# Mutating a nanobody against a DUF559 domain

The target was a DUF559 domain-containing protein from Microbacteriaceae, and the binder was a 113-residue nanobody.

Target sequence: MLLDGRAESRPESQVRVALVLAGITGLEANVEIRDEAGAFLGRVDLCIARARVVIEYHGDYHRSEPGQWRRDVARARRLRAAGWIVIDLTGDDLADLASVVAQVRSALHH

Starting design: DVQLVESGGGLVQPGGSLRLSCAASESISSTYIMAWYRQGPGEQRELVAVILSGDTTQYADSVKGRFTISRDNAKNMVYLLMSNLRPEDTAVYYCNRFDSSPWGQGTQVTVSS

Folding the sequences together gives this model.
Amino acid sequence: MLLDGRAESRPESQVRVALVLAGITGLEANVEIRDEAGAFLGRVDLCIARARVVIEYHGDYHRSEPGQWRRDVARARRLRAAGWIVIDLTGDDLADLASVVAQVRSALHH
Amino acid sequence: DVQLVESGGGLVQPGGSLRLSCAASESISSTYIMAWYRQGPGEQRELVAVILSGDTTQYADSVKGRFTISRDNAKNMVYLLMSNLRPEDTAVYYCNRFDSSPWGQGTQVTVSS
């Protein structure tokens, strides 16, 4: 929620735009990830299913609901245990979107 | 549905400039992520420039430093100023909300000696 009187684009959107501009394909937003038995692993901001890559943005935990950081950590653990590469981003990463693109490219090429 | 009409294309020599315009049927420029795409002969449509809410901009590497996206919220207009044009910029240019449909007719830009 924006409280300073001017709307800013959501961080997830800024990352998504940067990845698409860099030519990264297969990007999906707001996706439920399930294991082979159909068990829910988590809902993620962005993923590239063909490479089993998840990209998550983590905001300021002081402004989040209580326990959010624990839920984020637990989700990342479940996803990694199921074979997903999890790229965790924070506000510092938004200042250098080229670095974010490089991280995603590295994950896509192993 | 929002209607978007592109204009301003034409034939230009390498090194030349054009300004493309995108007229929207309603006030979407202030609340949406707006973008210019292009599609060259036999190619898939590609994203080239984006203006986000808060008016920050992002560009494809191939056009960075040569193209400038902007908007005029009072007129419901989005613009693409293209400078130092190259033959590889030849394409039909489309305006749209980021990651949205349907598409307009586009405007042809041809860069040729």

Numbering runs sequentially along each chain, not by an antibody scheme. All structures and outcomes here were computed, and binding was never measured.

The starting design sat against a target helix and the loop preceding it. In CDR2, S53 hydrogen-bonded to target S9, L52 packed on S9 and Q14, and V50 on V17, while Q58 hydrogen-bonded to the helix backbone. Framework L47 covered target V20 and L21. In CDR3, F98 lay over target R16, V17 and V20, and D99 formed a salt bridge with R16. Each variant was made from, and compared with, the best design so far, called the parent.

## 1. Positions 55 and 59

The mutations were D to Y at position 55, which had no steady target contact, and Y to D at position 59, which grazed target L21. Predicted binding was much weaker, with no reliable pose. Such sparse contacts did not explain the loss.

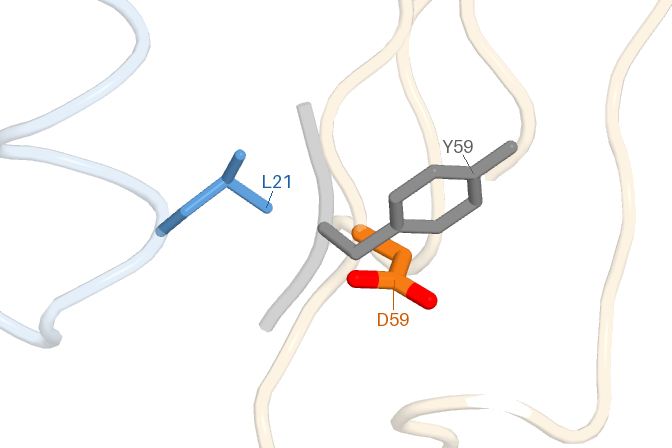
Y to D at position 59 near target L21, with the old side chain gray, the new one orange and target residues blue. Here and below, any dashes link polar atoms that lie close in one sampled model; the text goes by what most predictions agree on, which may be fewer bonds.

## 2. Positions 53 and 99

This variant combined S to T at position 53, hydrogen-bonded to target S9, with D to E at position 99, paired with target R16. The predicted effect was positive, and it became the parent. The hydrogen bonds and salt bridge both persisted, so the contacts did not reveal which mutation helped.

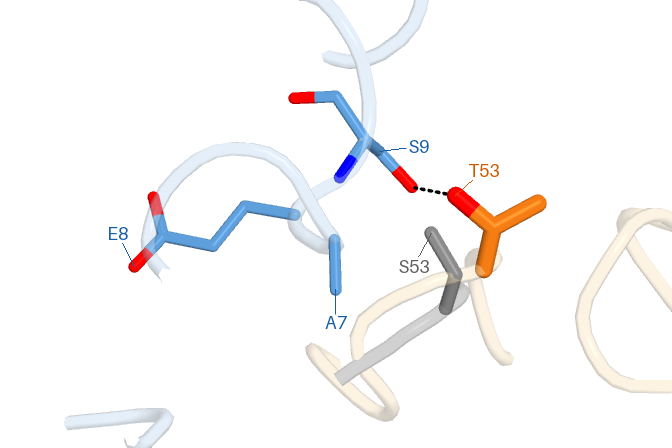
S to T at position 53, beside target A7, E8 and S9.

## 3. Positions 53, 58 and 59

The mutations were T to S at position 53, on target S9; Q to Y at position 58, bonded to the backbone of target Q14 and A18; and Y to S at position 59, brushing target L21. The combination was predicted to be strongly deleterious, and no dependable complex emerged. Serine at 53 had worked in the starting design, so crowding at 58 or losing the ring at 59 seemed likelier causes.

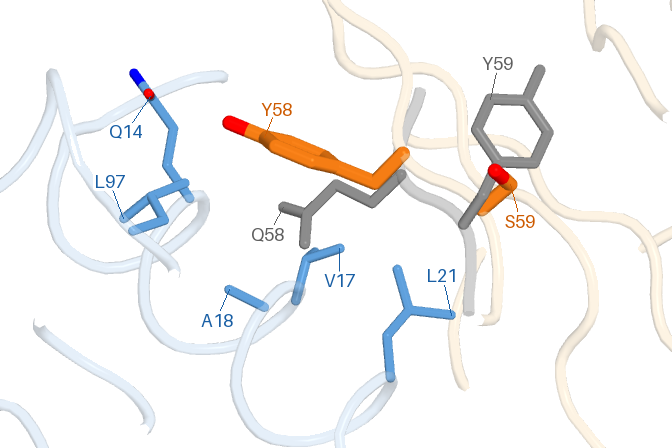
Q to Y at position 58 and Y to S at position 59, with target V17, A18 and L21.

## 4. Positions 52, 53 and 58

L to M at position 52, which packed on target S9, S13, Q14 and V17, accompanied T to S at position 53 and Q to R at position 58, both hydrogen-bonding sites. The variant was expected to be a far weaker binder and found no convincing pose. A long, charged side chain may have suited the nonpolar surface at target V17 and A18 poorly.

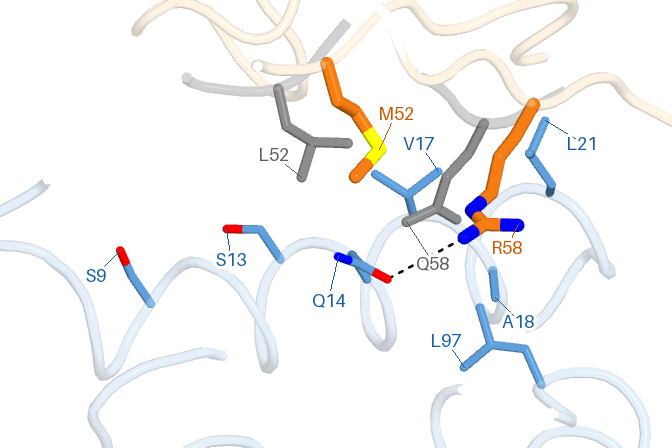
Q to R at position 58 and L to M at position 52, with target Q14, V17 and A18.

## 5. Position 52

L to M at position 52 was now tested alone, against the same four target residues. It was predicted to be neutral, and the parent stayed. Methionine gave up target S9, while binder I33 and T53 gained packing on E8, apparently an even trade. Methionine alone was therefore unlikely to explain the previous result.

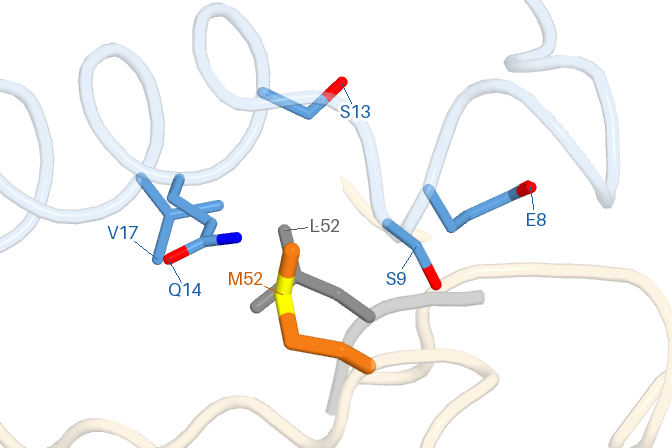
L to M at position 52, among target S9, S13, Q14 and V17.

## 6. Position 55

D to G at position 55 removed a side chain with no lasting target contact. Predicted binding was stronger, and the mutation was carried forward. The pose shifted, and the backbone of binder residues 53 through 56 now hydrogen-bonded to target E8. Removing a negative charge probably let this loop close around the glutamate.

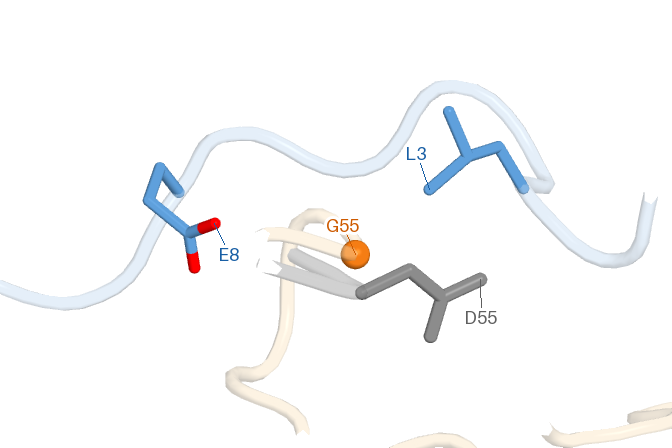
D to G at position 55, near target L3 and E8.

## 7. Positions 30 and 52

S to N at position 30, which skimmed target D4 and R6, came with L to I at position 52, now packed on target S9. The predicted effect was strongly negative. N30 held no steady contact, and although I52 added target Q14, the pose moved and T53 lost bonds to target E8 and S9. Isoleucine's branch near the backbone may have distorted CDR2, though it was not tested alone.

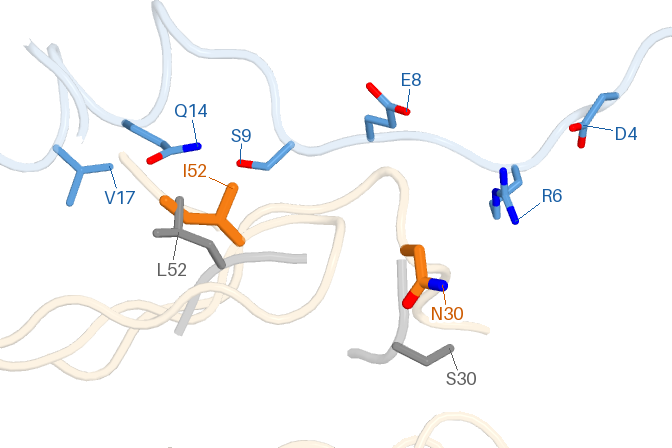
L to I at position 52 and S to N at position 30, with target R6, S9 and Q14.

## 8. Positions 52, 53 and 56

The mutations were L to M at position 52, on target S9; T to S at position 53, bonded to target E8 and S9; and T to R at position 56, bonded to E8. This variant was expected to be a weaker binder. R56 formed a salt bridge with target E8 and a hydrogen bond to Q14, but the pose shifted and positions 53 through 56 lost their backbone bonds to E8. The new charge pair apparently could not replace them.

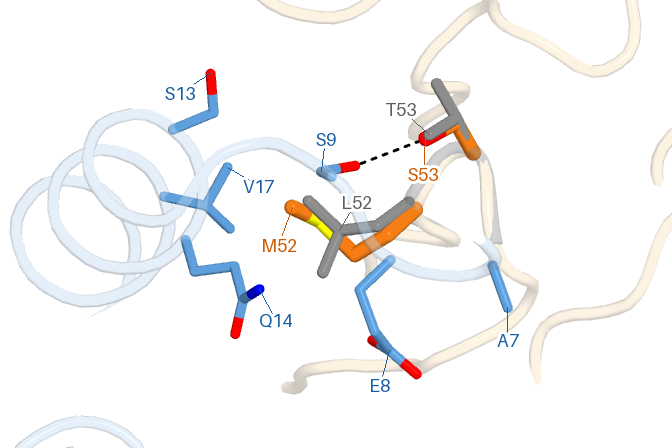
T to S at position 53 and L to M at position 52, with target E8, S9 and Q14.

## 9. Positions 33 and 54

I to F at position 33, lightly touching target S9, S13 and V17, was paired with G to P at position 54, whose backbone bonded to target E8. The pair was predicted to be highly deleterious. F33 packed on target S13 and V17, but the pose changed, P54 lost contact and T53 lost backbone bonds. Proline lacks an amide hydrogen, which plausibly broke the grip on E8.

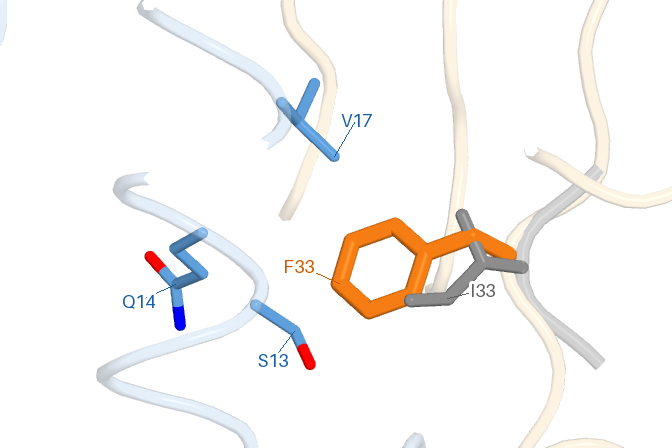
I to F at position 33 near target S13 and V17, with the old binder laid onto the new pose.

## 10. Position 98

F to Y at position 98 added a hydroxyl to the ring covering target R16, V17 and V20. Predicted binding was far weaker, and the binder no longer docked reliably. The largely nonpolar patch probably offered the hydroxyl neither room nor a partner.

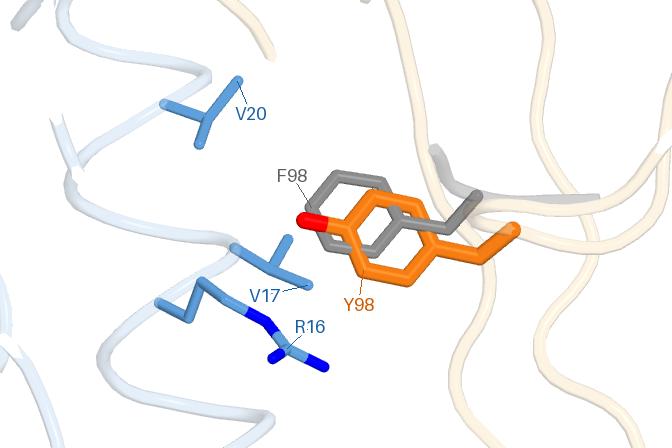
F to Y at position 98, against target R16, V17 and V20.

## 11. Positions 33, 50 and 53

Three side chains grew: I to Y at position 33, at the fringe of the interface; V to M at position 50, on target V17 and L21; and T to L at position 53, bonded to target E8 and S9. The predicted effect was sharply negative, leaving no credible pose. Either crowding or loss of the threonine hydroxyl could have been responsible.

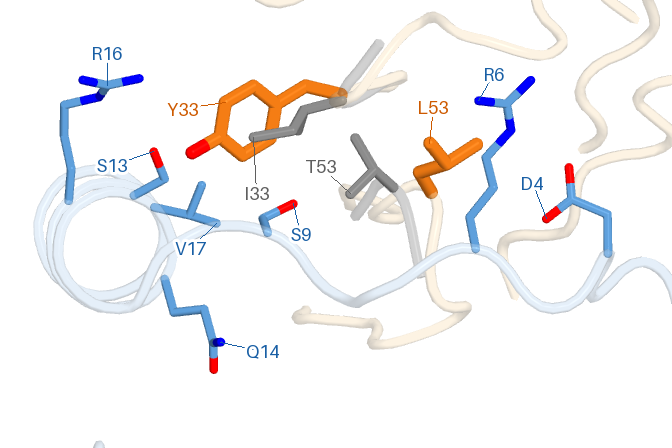
T to L at position 53 and I to Y at position 33 near target S9, S13 and V17, with the variant laid onto the earlier pose.

## 12. Positions 31, 56 and 58

The mutations were T to D at position 31, grazing target R6; T to R at position 56, bonded to target E8; and Q to L at position 58, against target Q14, V17 and A18. The variant was expected to be a stronger binder and became the parent. D31 formed a salt bridge with target R6. R56 kept its backbone bond to target E8, hydrogen-bonded to Q14 and the L94 backbone, and packed on L97. L58 packed on target V17 and L97. Each new side chain seemed to match its surroundings, but none could be credited separately.

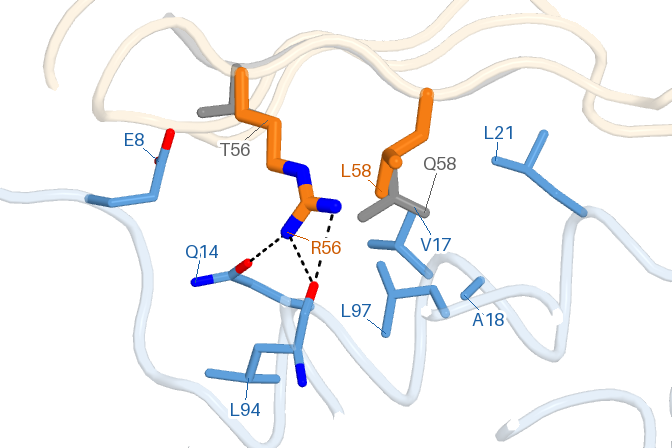
Q to L at position 58 and T to R at position 56, with target Q14, V17, L94 and L97.

## 13. Positions 52 and 53

L to M at position 52, now on target E8 and Q14, joined T to A at position 53, bonded to target E8 and S9. Predicted binding was weaker. M52 packed more widely, but A53 kept only a backbone bond to target S9, and positions 54 through 56 released E8. Since methionine had been neutral in an earlier parent, losing threonine was the likelier cause.

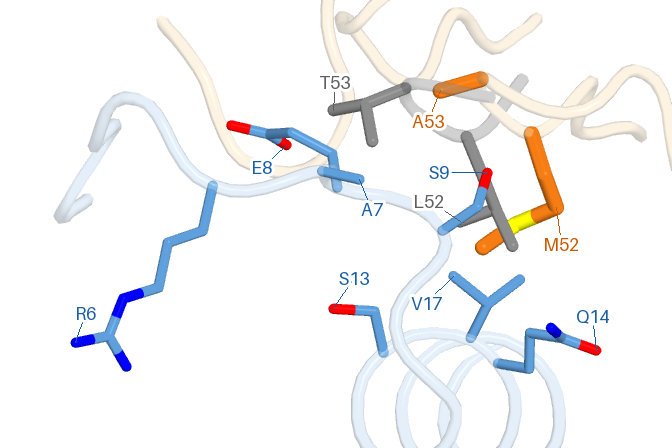
L to M at position 52 and T to A at position 53, with target E8, S9 and Q14.

## 14. Position 99

E to I at position 99 replaced the salt-bridge partner of target R16. This was predicted to be severely deleterious. The binder repositioned, with I99 on target E8 and T53 losing its backbone bonds to E8 and S9. The charge pair had probably fixed the binder's orientation.

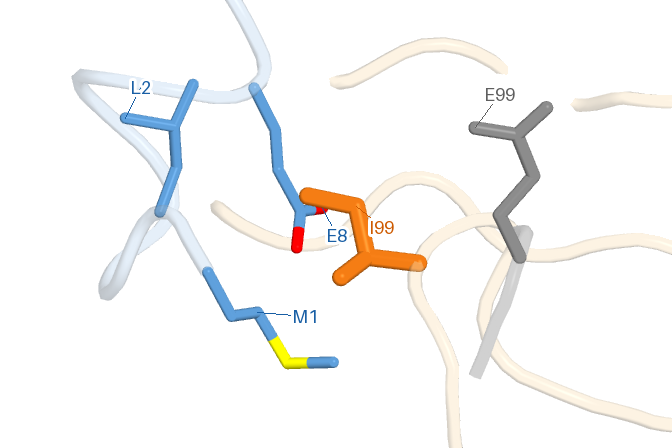
E to I at position 99 near target E8, with the old binder laid onto the new pose.

## 15. Position 55

G to R at position 55 put a side chain on a residue whose backbone bonded to target E8. The predicted effect was neutral, so glycine stayed. R55 kept that bond and added a salt bridge with target D4, perhaps too exposed to help. This suggested that the earlier gain came from removing aspartate more than from glycine's flexibility.

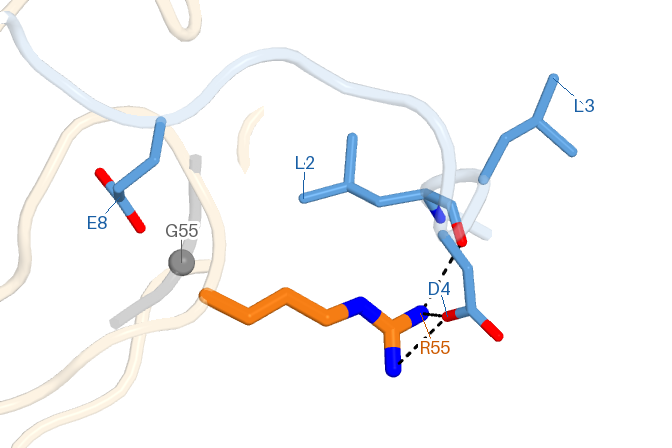
G to R at position 55, with target D4 and E8.

## 16. Positions 52, 54 and 58

The mutations were L to M at position 52, on target E8 and Q14; G to T at position 54, bonded to target E8; and L to F at position 58, on target V17 and L97. The variant was expected to be a much weaker binder. M52 and F58 touched more of the helix, but positions 53 through 55 lost their backbone bonds to target E8. A side chain at 54 or extra bulk at 58 may have displaced the loop.

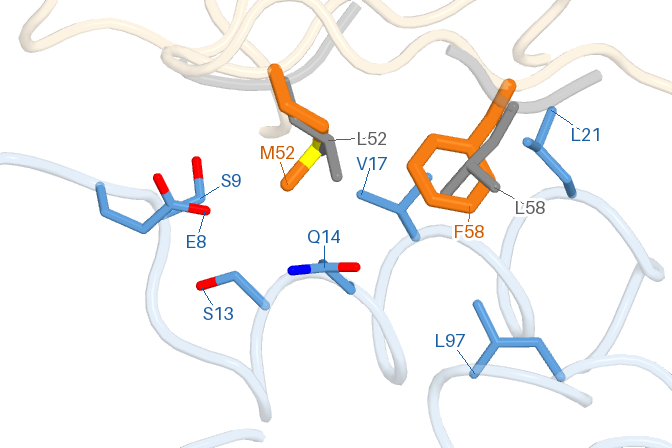
L to F at position 58 and L to M at position 52, with target Q14, V17, L21 and L97.

## What this target wants

The best design was variant 12, which carried D31, T53, G55, R56, L58 and E99. Its modelled interface was confident, and its predicted binding was much stronger than that of the starting design.

Final design: DVQLVESGGGLVQPGGSLRLSCAASESISSDYIMAWYRQGPGEQRELVAVILTGGRTLYADSVKGRFTISRDNAKNMVYLLMSNLRPEDTAVYYCNRFESSPWGQGTQVTVSS

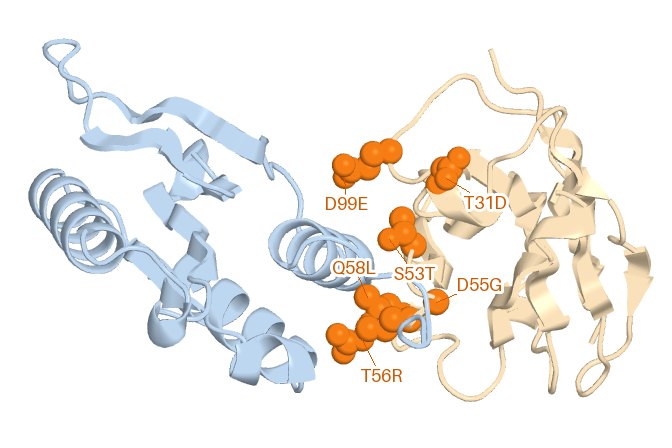
The final complex, with the target pale blue, the binder pale orange and side chains that differ from the start as orange spheres.

The predictions favored a CDR2 loop whose backbone at positions 53 through 56 cradled target E8, with threonine at 53 bonding to S9, glycine at 54, and glycine or arginine at 55. They favored nonpolar cover for target V17, V20, L21 and L97, supplied by binder L47, V50, L58 and F98, with leucine or, in one parent, methionine at 52. An acid at 99 paired with target R16, while D31 facing target R6 and R56 reaching Q14 and L94 were favored as a set with L58.

The clearest things to avoid were aspartate at 55, tyrosine at 98 and a nonpolar residue in place of the acid at 99. Aromatics at 33 or 58 and replacements at 54 or 59 also fared badly, though only in combinations. Extra side-chain contacts never made up for losing the backbone hold on target E8.